# Side-chain swaps in an antibody Fv designed against a bacterial SCP2 domain-containing protein

Target, a bacterial SCP2 domain-containing protein: MADQLVYLSAEWRDEAEKRLKAELEPEKMKRITSSMSNIYTQCPDGKDRYLFFGFRDGRLETLSVGEGEPPEAEFRITGAYDTFARISRAELGSQRALMTGKLKLKGNMVKALKLASIADRLNKVLSTIPASY

Starting Fv, numbered sequentially along each chain: VH: QVQLVQSGAEVKKPGASVKVSCKASGYTFTDYESHWVRQAPGQGLEWMGYINPKDGNTKYNEKFRGKATMTSDTSASTAYMELSSLRSDDTAVYYCARTGVKDFSLPYWGQGTTVTVSS VL: DIVMTQSPSTLSASVGDRVTITCKASQDVVDYVAWYQQKPGKAPKLLISDASTLQSGVPSRFSGSGSGTEFTLTISSLQPDDFATYFCQQVLSLPLTFGQGTKLEIK

Backbone model:
């Protein structure tokens, strides 16, 4: 069994990038060119963190994790660490989380909802990573 | 085992009100929205709305705004729907259902409560 | 509101037949479509979510396909237990809306 990677660690980010680049098909990602910053509040260590995804033509171009100000993105999504962790484990879907107010969005809500299945496809891949939260 | 058990059938006169209950078990009640769906005799399914029991927030199908009031009691793991000013065309089976994990598909349903409105 | 239109309204078929039920959405709903089976006097049962994901305990003869505005439920070889009414539902936006139903009857 692979050791568990700490969610949002550098090691987790490296594994996430590897799996996403290997498993996401551009056509199923609707060949999007877009970007998303997830902003985590109430993290266990008390520090706000971000996870950034950049896509070009349906392919993952950039994946970064950090503290402080996230990269500029078309969609800026803010939520509690626990909410994002459930989504990353495929225990909660992005559309349901947005519609019920567990996530807050800066960006076009109509466009975000139409792309929610793409976000959920991405999170399904992430859910395969053995991770500790 | 997820279960949703609804209150029993009701016969009401026009103008009355009725409150249907839906007791949940087998899951953390506050983690999932409770939906209500109507089915008139011989007809299809109509989504009426949901309640989020964590904070009491509701979303209604506009067709039923003012007709239906959805509430919940988290200590009893029970969702409620009250129908007011009943008319004969409110005669239907009313189902509660639990929201899906990923989206608003409805993987678990109560057995239904028949409400009959007759003069 | 997004209108979901099912066809046919009634379908007569024999055990062993392959059947297809179609659902058309008035707007692009991506893959946010669920399919339900309902037998008389019973609550609906979820068969398929996100257009094509078979629910646990549902026989593999059931399958779903489609994206955007056109969706299909297919039963590859009808069994006696499959004669029921089937509903599609869009779950992209509120209000959630169902198709009018397709009654599958024994020929």

All structures and binding outcomes here were computed, and none was measured.

## Trial 1: heavy-chain E33V

Predicted affinity fell sharply with heavy-chain E33V. In the starting design, this CDR-H1 glutamate formed a salt bridge with target R96 and rested against target T100. The variant could not be placed reliably, but valine has no charge to pair with arginine, which probably accounted for the loss.

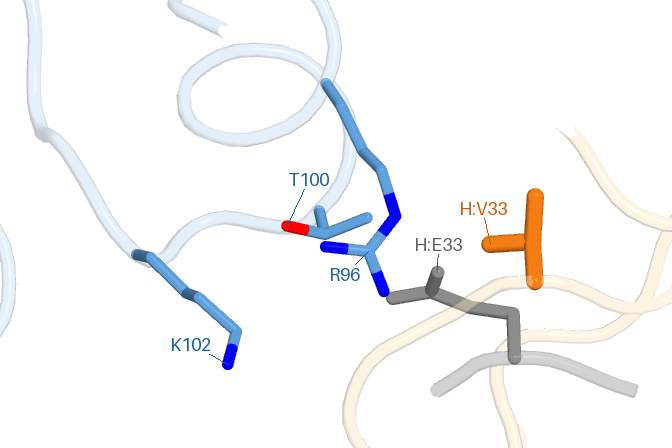
Heavy-chain E33V beside target R96, T100 and K102, with the old side chain gray, the new one orange and target residues blue. These views use one predicted model apiece and draw its polar contacts as dashes; the text goes by what most predictions agree on, which may be fewer bonds.

## Trial 2: heavy-chain G100N

Heavy-chain G100N was predicted to weaken binding. The CDR-H3 glycine had only grazed target R96, and the asparagine's position was uncertain, so contacts did not explain the result. The loop may need glycine's small size or backbone freedom.

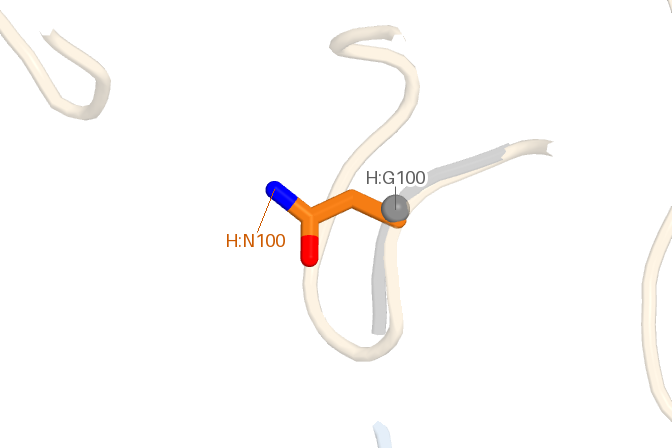
Heavy-chain G100N laid onto the parent pose, with no target residue near enough to draw.

## Trial 3: heavy-chain T99V

The modelled interaction got weaker with heavy-chain T99V. This CDR-H3 threonine had lain against target R96, and the variant gave no dependable structure. Because valine has nearly the same shape, the threonine hydroxyl may have mattered, although it made no modelled hydrogen bond to the target.

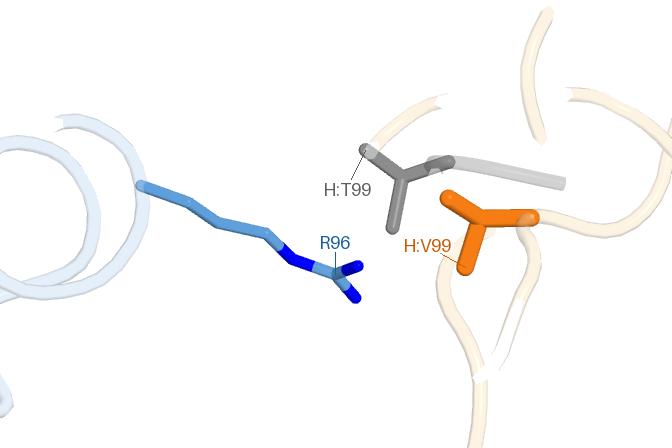
Heavy-chain T99V next to target R96.

## Trial 4: heavy-chain E33T

Heavy-chain E33T was predicted to be strongly deleterious. Its contacts could not be assigned, but a short, neutral threonine cannot reproduce the salt bridge to target R96. Polarity alone was apparently insufficient.

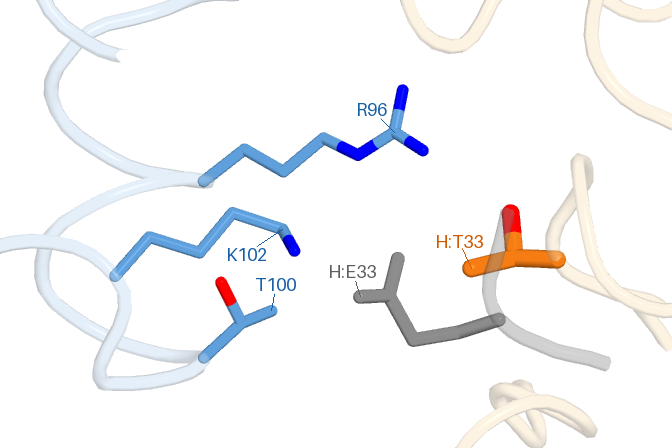
Heavy-chain E33T with target R96, T100 and K102.

## Trial 5: heavy-chain V101G

With heavy-chain V101G, predicted affinity fell. The CDR-H3 valine had touched target E91 while its backbone hydrogen-bonded to target G93 and R96. The variant's placement was unreliable, but removing the side chain plausibly cost packing and loosened that stretch of backbone.

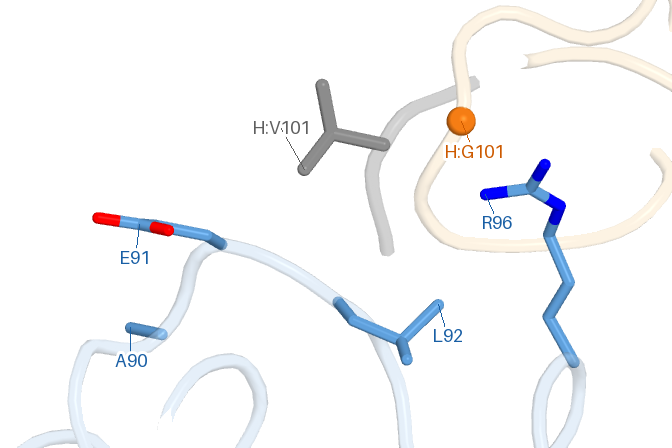
Heavy-chain V101G near target A90, E91, L92 and R96.

## Trial 6: heavy-chain F104W

Heavy-chain F104W was predicted to be harmful. The CDR-H3 phenylalanine had sat against Q95, R96, M99 and T100 on a target helix. No trustworthy arrangement emerged for tryptophan, whose larger ring may not have fitted there.

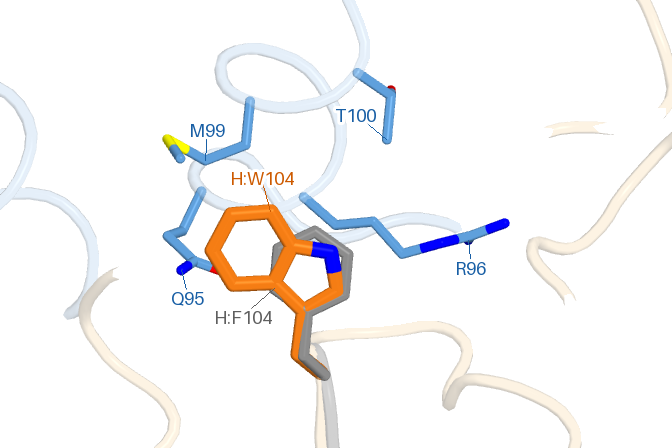
Heavy-chain F104W laid onto the parent pose, with target Q95, R96, M99 and T100.

## Trial 7: heavy-chain V101D

Heavy-chain V101D weakened the modelled interaction. The new geometry was uncertain, but aspartate would put a negative charge where valine had met target E91, so repulsion was a reasonable explanation.

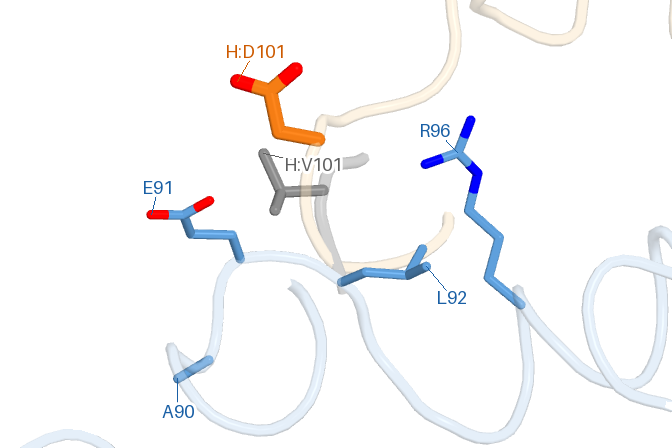
Heavy-chain V101D beside target A90, E91, L92 and R96.

## Trial 8: heavy-chain E33D

Predicted affinity fell steeply with heavy-chain E33D. Aspartate kept the charge but was one methylene shorter, and the complex could not be modelled with confidence. Together with the valine and threonine swaps, this suggested that pairing with target R96 required glutamate's reach as well as its charge.

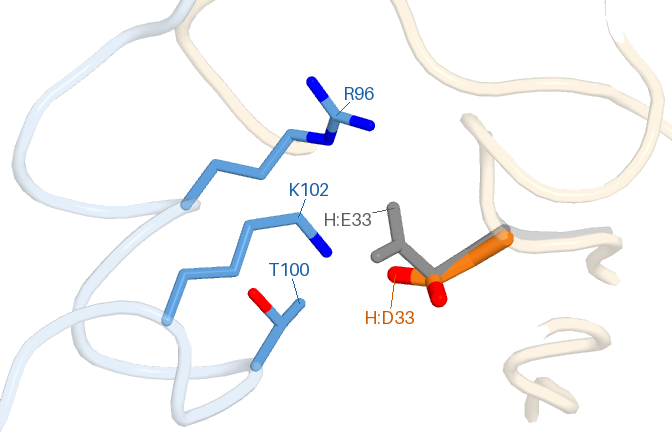
Heavy-chain E33D laid onto the parent pose, with target R96, T100 and K102.

## Trial 9: heavy-chain N52D

Predicted affinity rose sharply with heavy-chain N52D. The CDR-H2 asparagine had only brushed target T100 and K102, whereas aspartate formed a salt bridge with that lysine, which lies in a loop. The swap probably succeeded by adding a complementary charge with little change in shape. This variant replaced the starting design as the parent sequence.

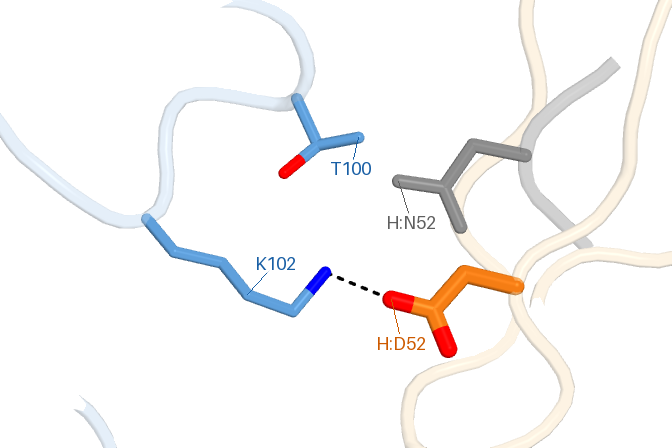
Heavy-chain N52D with target T100 and K102.

## Trial 10: light-chain V30Q

Light-chain V30Q was predicted to strengthen binding. The CDR-L1 valine had simply leaned on target K114. Glutamine kept that contact, hydrogen-bonded to the backbone of target L113, K114, A116 and S117, and also engaged the S117 side chain.

These bonds from a longer, neutral amide appeared to outweigh costs elsewhere: light-chain D31 came near the like-charged target D120, and light-chain L92 lost contact with target L113. The swap joined heavy-chain N52D in the parent sequence.

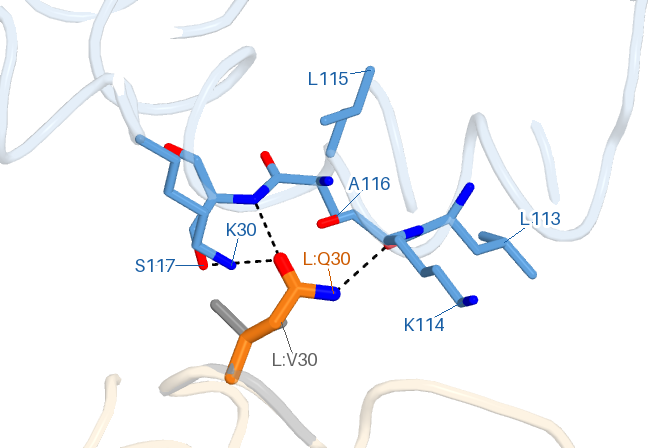
Light-chain V30Q, with the old binder laid onto the new pose, near target K30 and L113 through S117.

## Trial 11: light-chain Q30R

The modelled interaction got much weaker with light-chain Q30R. Arginine retained packing and a backbone hydrogen bond at target K114 but lost the bonds to target L113, A116 and S117. Its positive charge may also have been unwelcome near target K30 and K114.

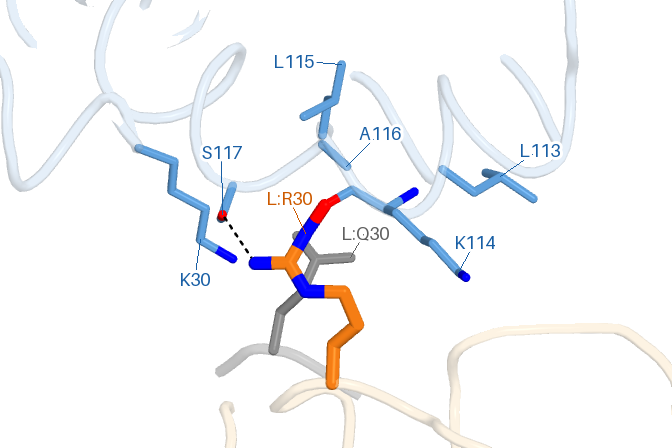
Light-chain Q30R beside target K30 and L113 through S117.

## Trial 12: light-chain Q30E

Light-chain Q30E was predicted to be deleterious. Glutamate gained a salt bridge with target K30 and still touched target K114, but glutamine's hydrogen bonds disappeared. A carboxylate cannot donate hydrogen bonds to backbone carbonyls, and the new charge pair apparently did not compensate.

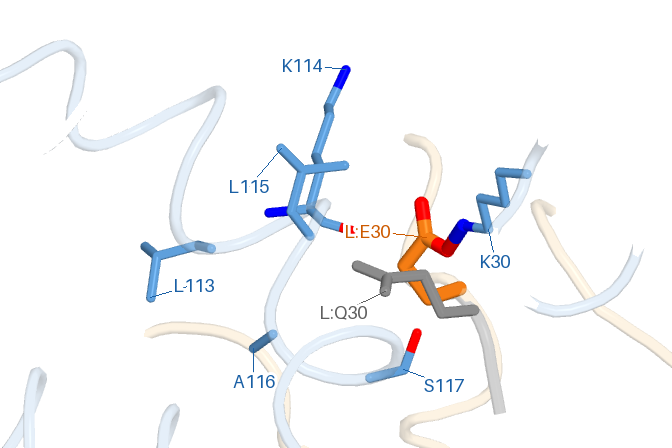
Light-chain Q30E with target K30 and L113 through S117.

## Trial 13: heavy-chain D103I

Heavy-chain D103I lowered predicted affinity. The CDR-H3 aspartate had made only glancing contact with target Q95 and R96, while isoleucine settled against Q95. However, the neighboring heavy-chain K102 lost its salt bridge to target D120, and the loop's backbone hydrogen bonds shifted. That rearrangement may have cost more than the added packing returned.

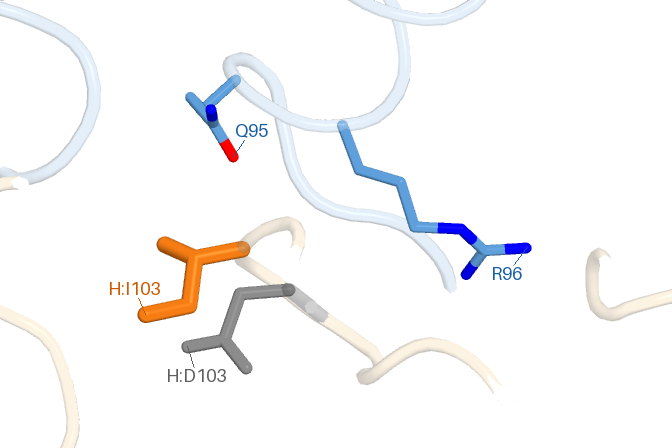
Heavy-chain D103I near target Q95 and R96.

## Trial 14: heavy-chain D31E

Heavy-chain D31E was predicted to be neutral. The longer CDR-H1 residue kept the backbone hydrogen bond with target R96 and added a salt bridge to target R86. Solvent exposure or greater flexibility may have offset that pairing. The swap was not carried forward.

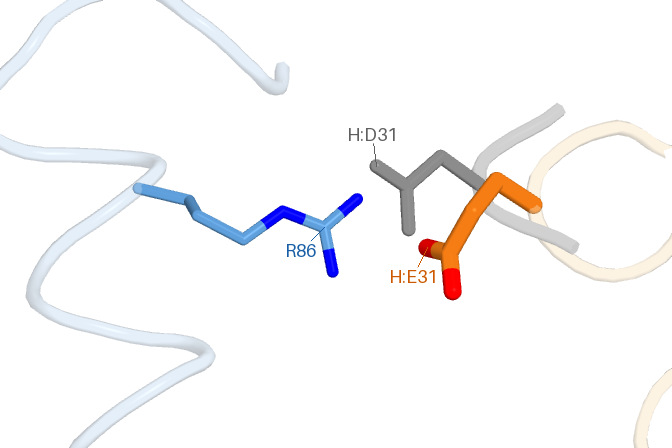
Heavy-chain D31E next to target R86.

## Trial 15: heavy-chain F104E

Heavy-chain F104E was predicted to weaken binding severely. In the parent sequence, the ring covered target R96, M99 and T100, and the variant yielded no reliable binding geometry. Despite the nearby arginine, this site seemed to need nonpolar packing, which glutamate supplies poorly.

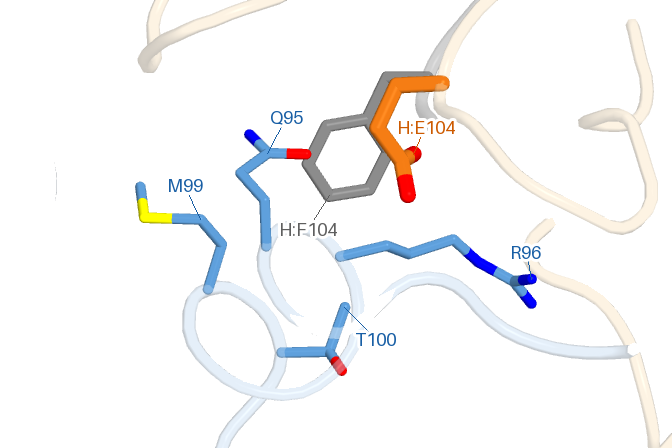
Heavy-chain F104E laid onto the parent pose, with target Q95, R96, M99 and T100.

## Trial 16: heavy-chain V101W

Predicted affinity fell with heavy-chain V101W. Tryptophan spread across the target loop from A90 to G93, where valine had rested only on E91. Meanwhile, heavy-chain G100 lost its hydrogen bond to target R96, and heavy-chain K102 lost its links to target G93 and D120. The bulky ring probably gained its contacts by displacing its neighbors.

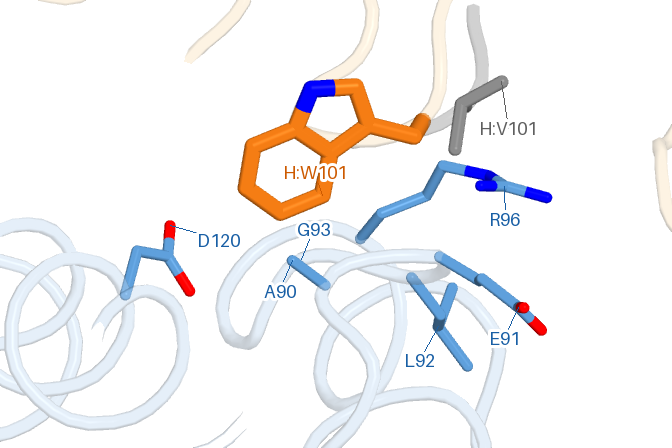
Heavy-chain V101W with target A90 through G93, R96 and D120.

## Trial 17: heavy-chain F104L

Heavy-chain F104L was predicted to be beneficial. Leucine stayed against target R96 and M99 but no longer reached T100. Heavy-chain D31, Y32 and V101 gained packing with target R86, R96 and L92, respectively, although heavy-chain K102 lost its links to target G93 and D120. A smaller, still hydrophobic side chain may have let the surrounding loops seat better. The swap was kept.

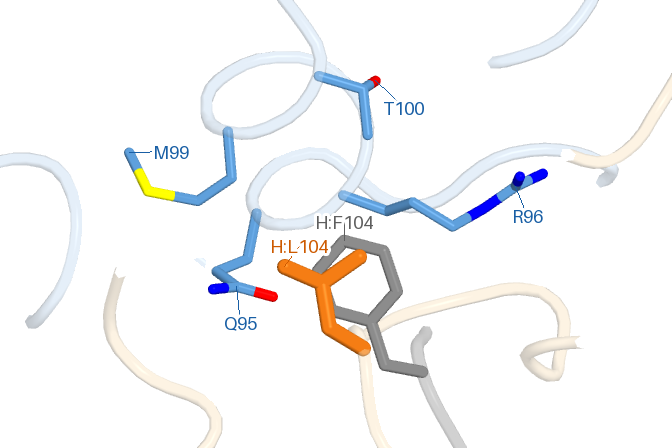
Heavy-chain F104L beside target Q95, R96, M99 and T100.

## Final design and predicted preferences

The best design combined heavy-chain N52D+F104L with light-chain V30Q. Its interface was modelled with confidence, and its predicted binding was much stronger than that of the start.

Final sequence: VH: QVQLVQSGAEVKKPGASVKVSCKASGYTFTDYESHWVRQAPGQGLEWMGYIDPKDGNTKYNEKFRGKATMTSDTSASTAYMELSSLRSDDTAVYYCARTGVKDLSLPYWGQGTTVTVSS VL: DIVMTQSPSTLSASVGDRVTITCKASQDVQDYVAWYQQKPGKAPKLLISDASTLQSGVPSRFSGSGSGTEFTLTISSLQPDDFATYFCQQVLSLPLTFGQGTKLEIK

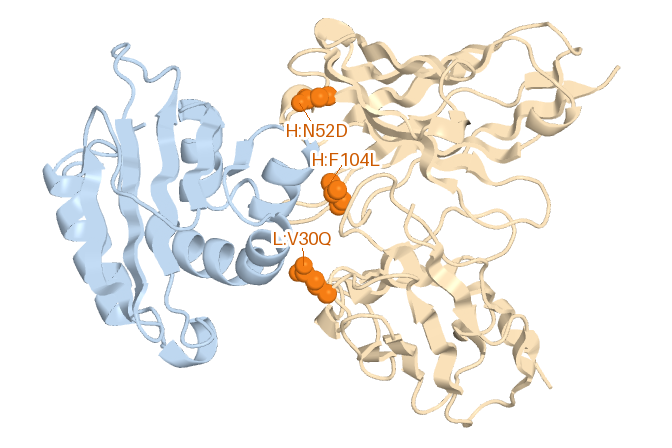
The final complex, with the target pale blue, the binder pale orange and the side chains that differ from the start as orange spheres.

The predictions favored a binder organized around target R96 and K102. Heavy-chain position 33 needed glutamate, which paired with both in the final model, and aspartate at heavy-chain position 52 gave the lysine a second partner. In heavy-chain CDR-H3, medium-sized hydrophobic residues did best, with valine at 101 against the target loop and leucine at 104 against the helix, while T99 and G100 were better left unchanged. At light-chain position 30, the preference was for a neutral glutamine able to hydrogen-bond to the target backbone around K114. Light-chain Y32, V91 and L92 held target Q95 but were not varied.

The predictions argued against shortening or neutralizing heavy-chain E33, removing the side chain at heavy-chain 101, placing tryptophan or an acid at heavy-chain 101 or 104, and putting either charge at light-chain 30. An extra salt bridge or broader packing did not by itself raise predicted affinity, so each new contact had to be weighed against those it displaced.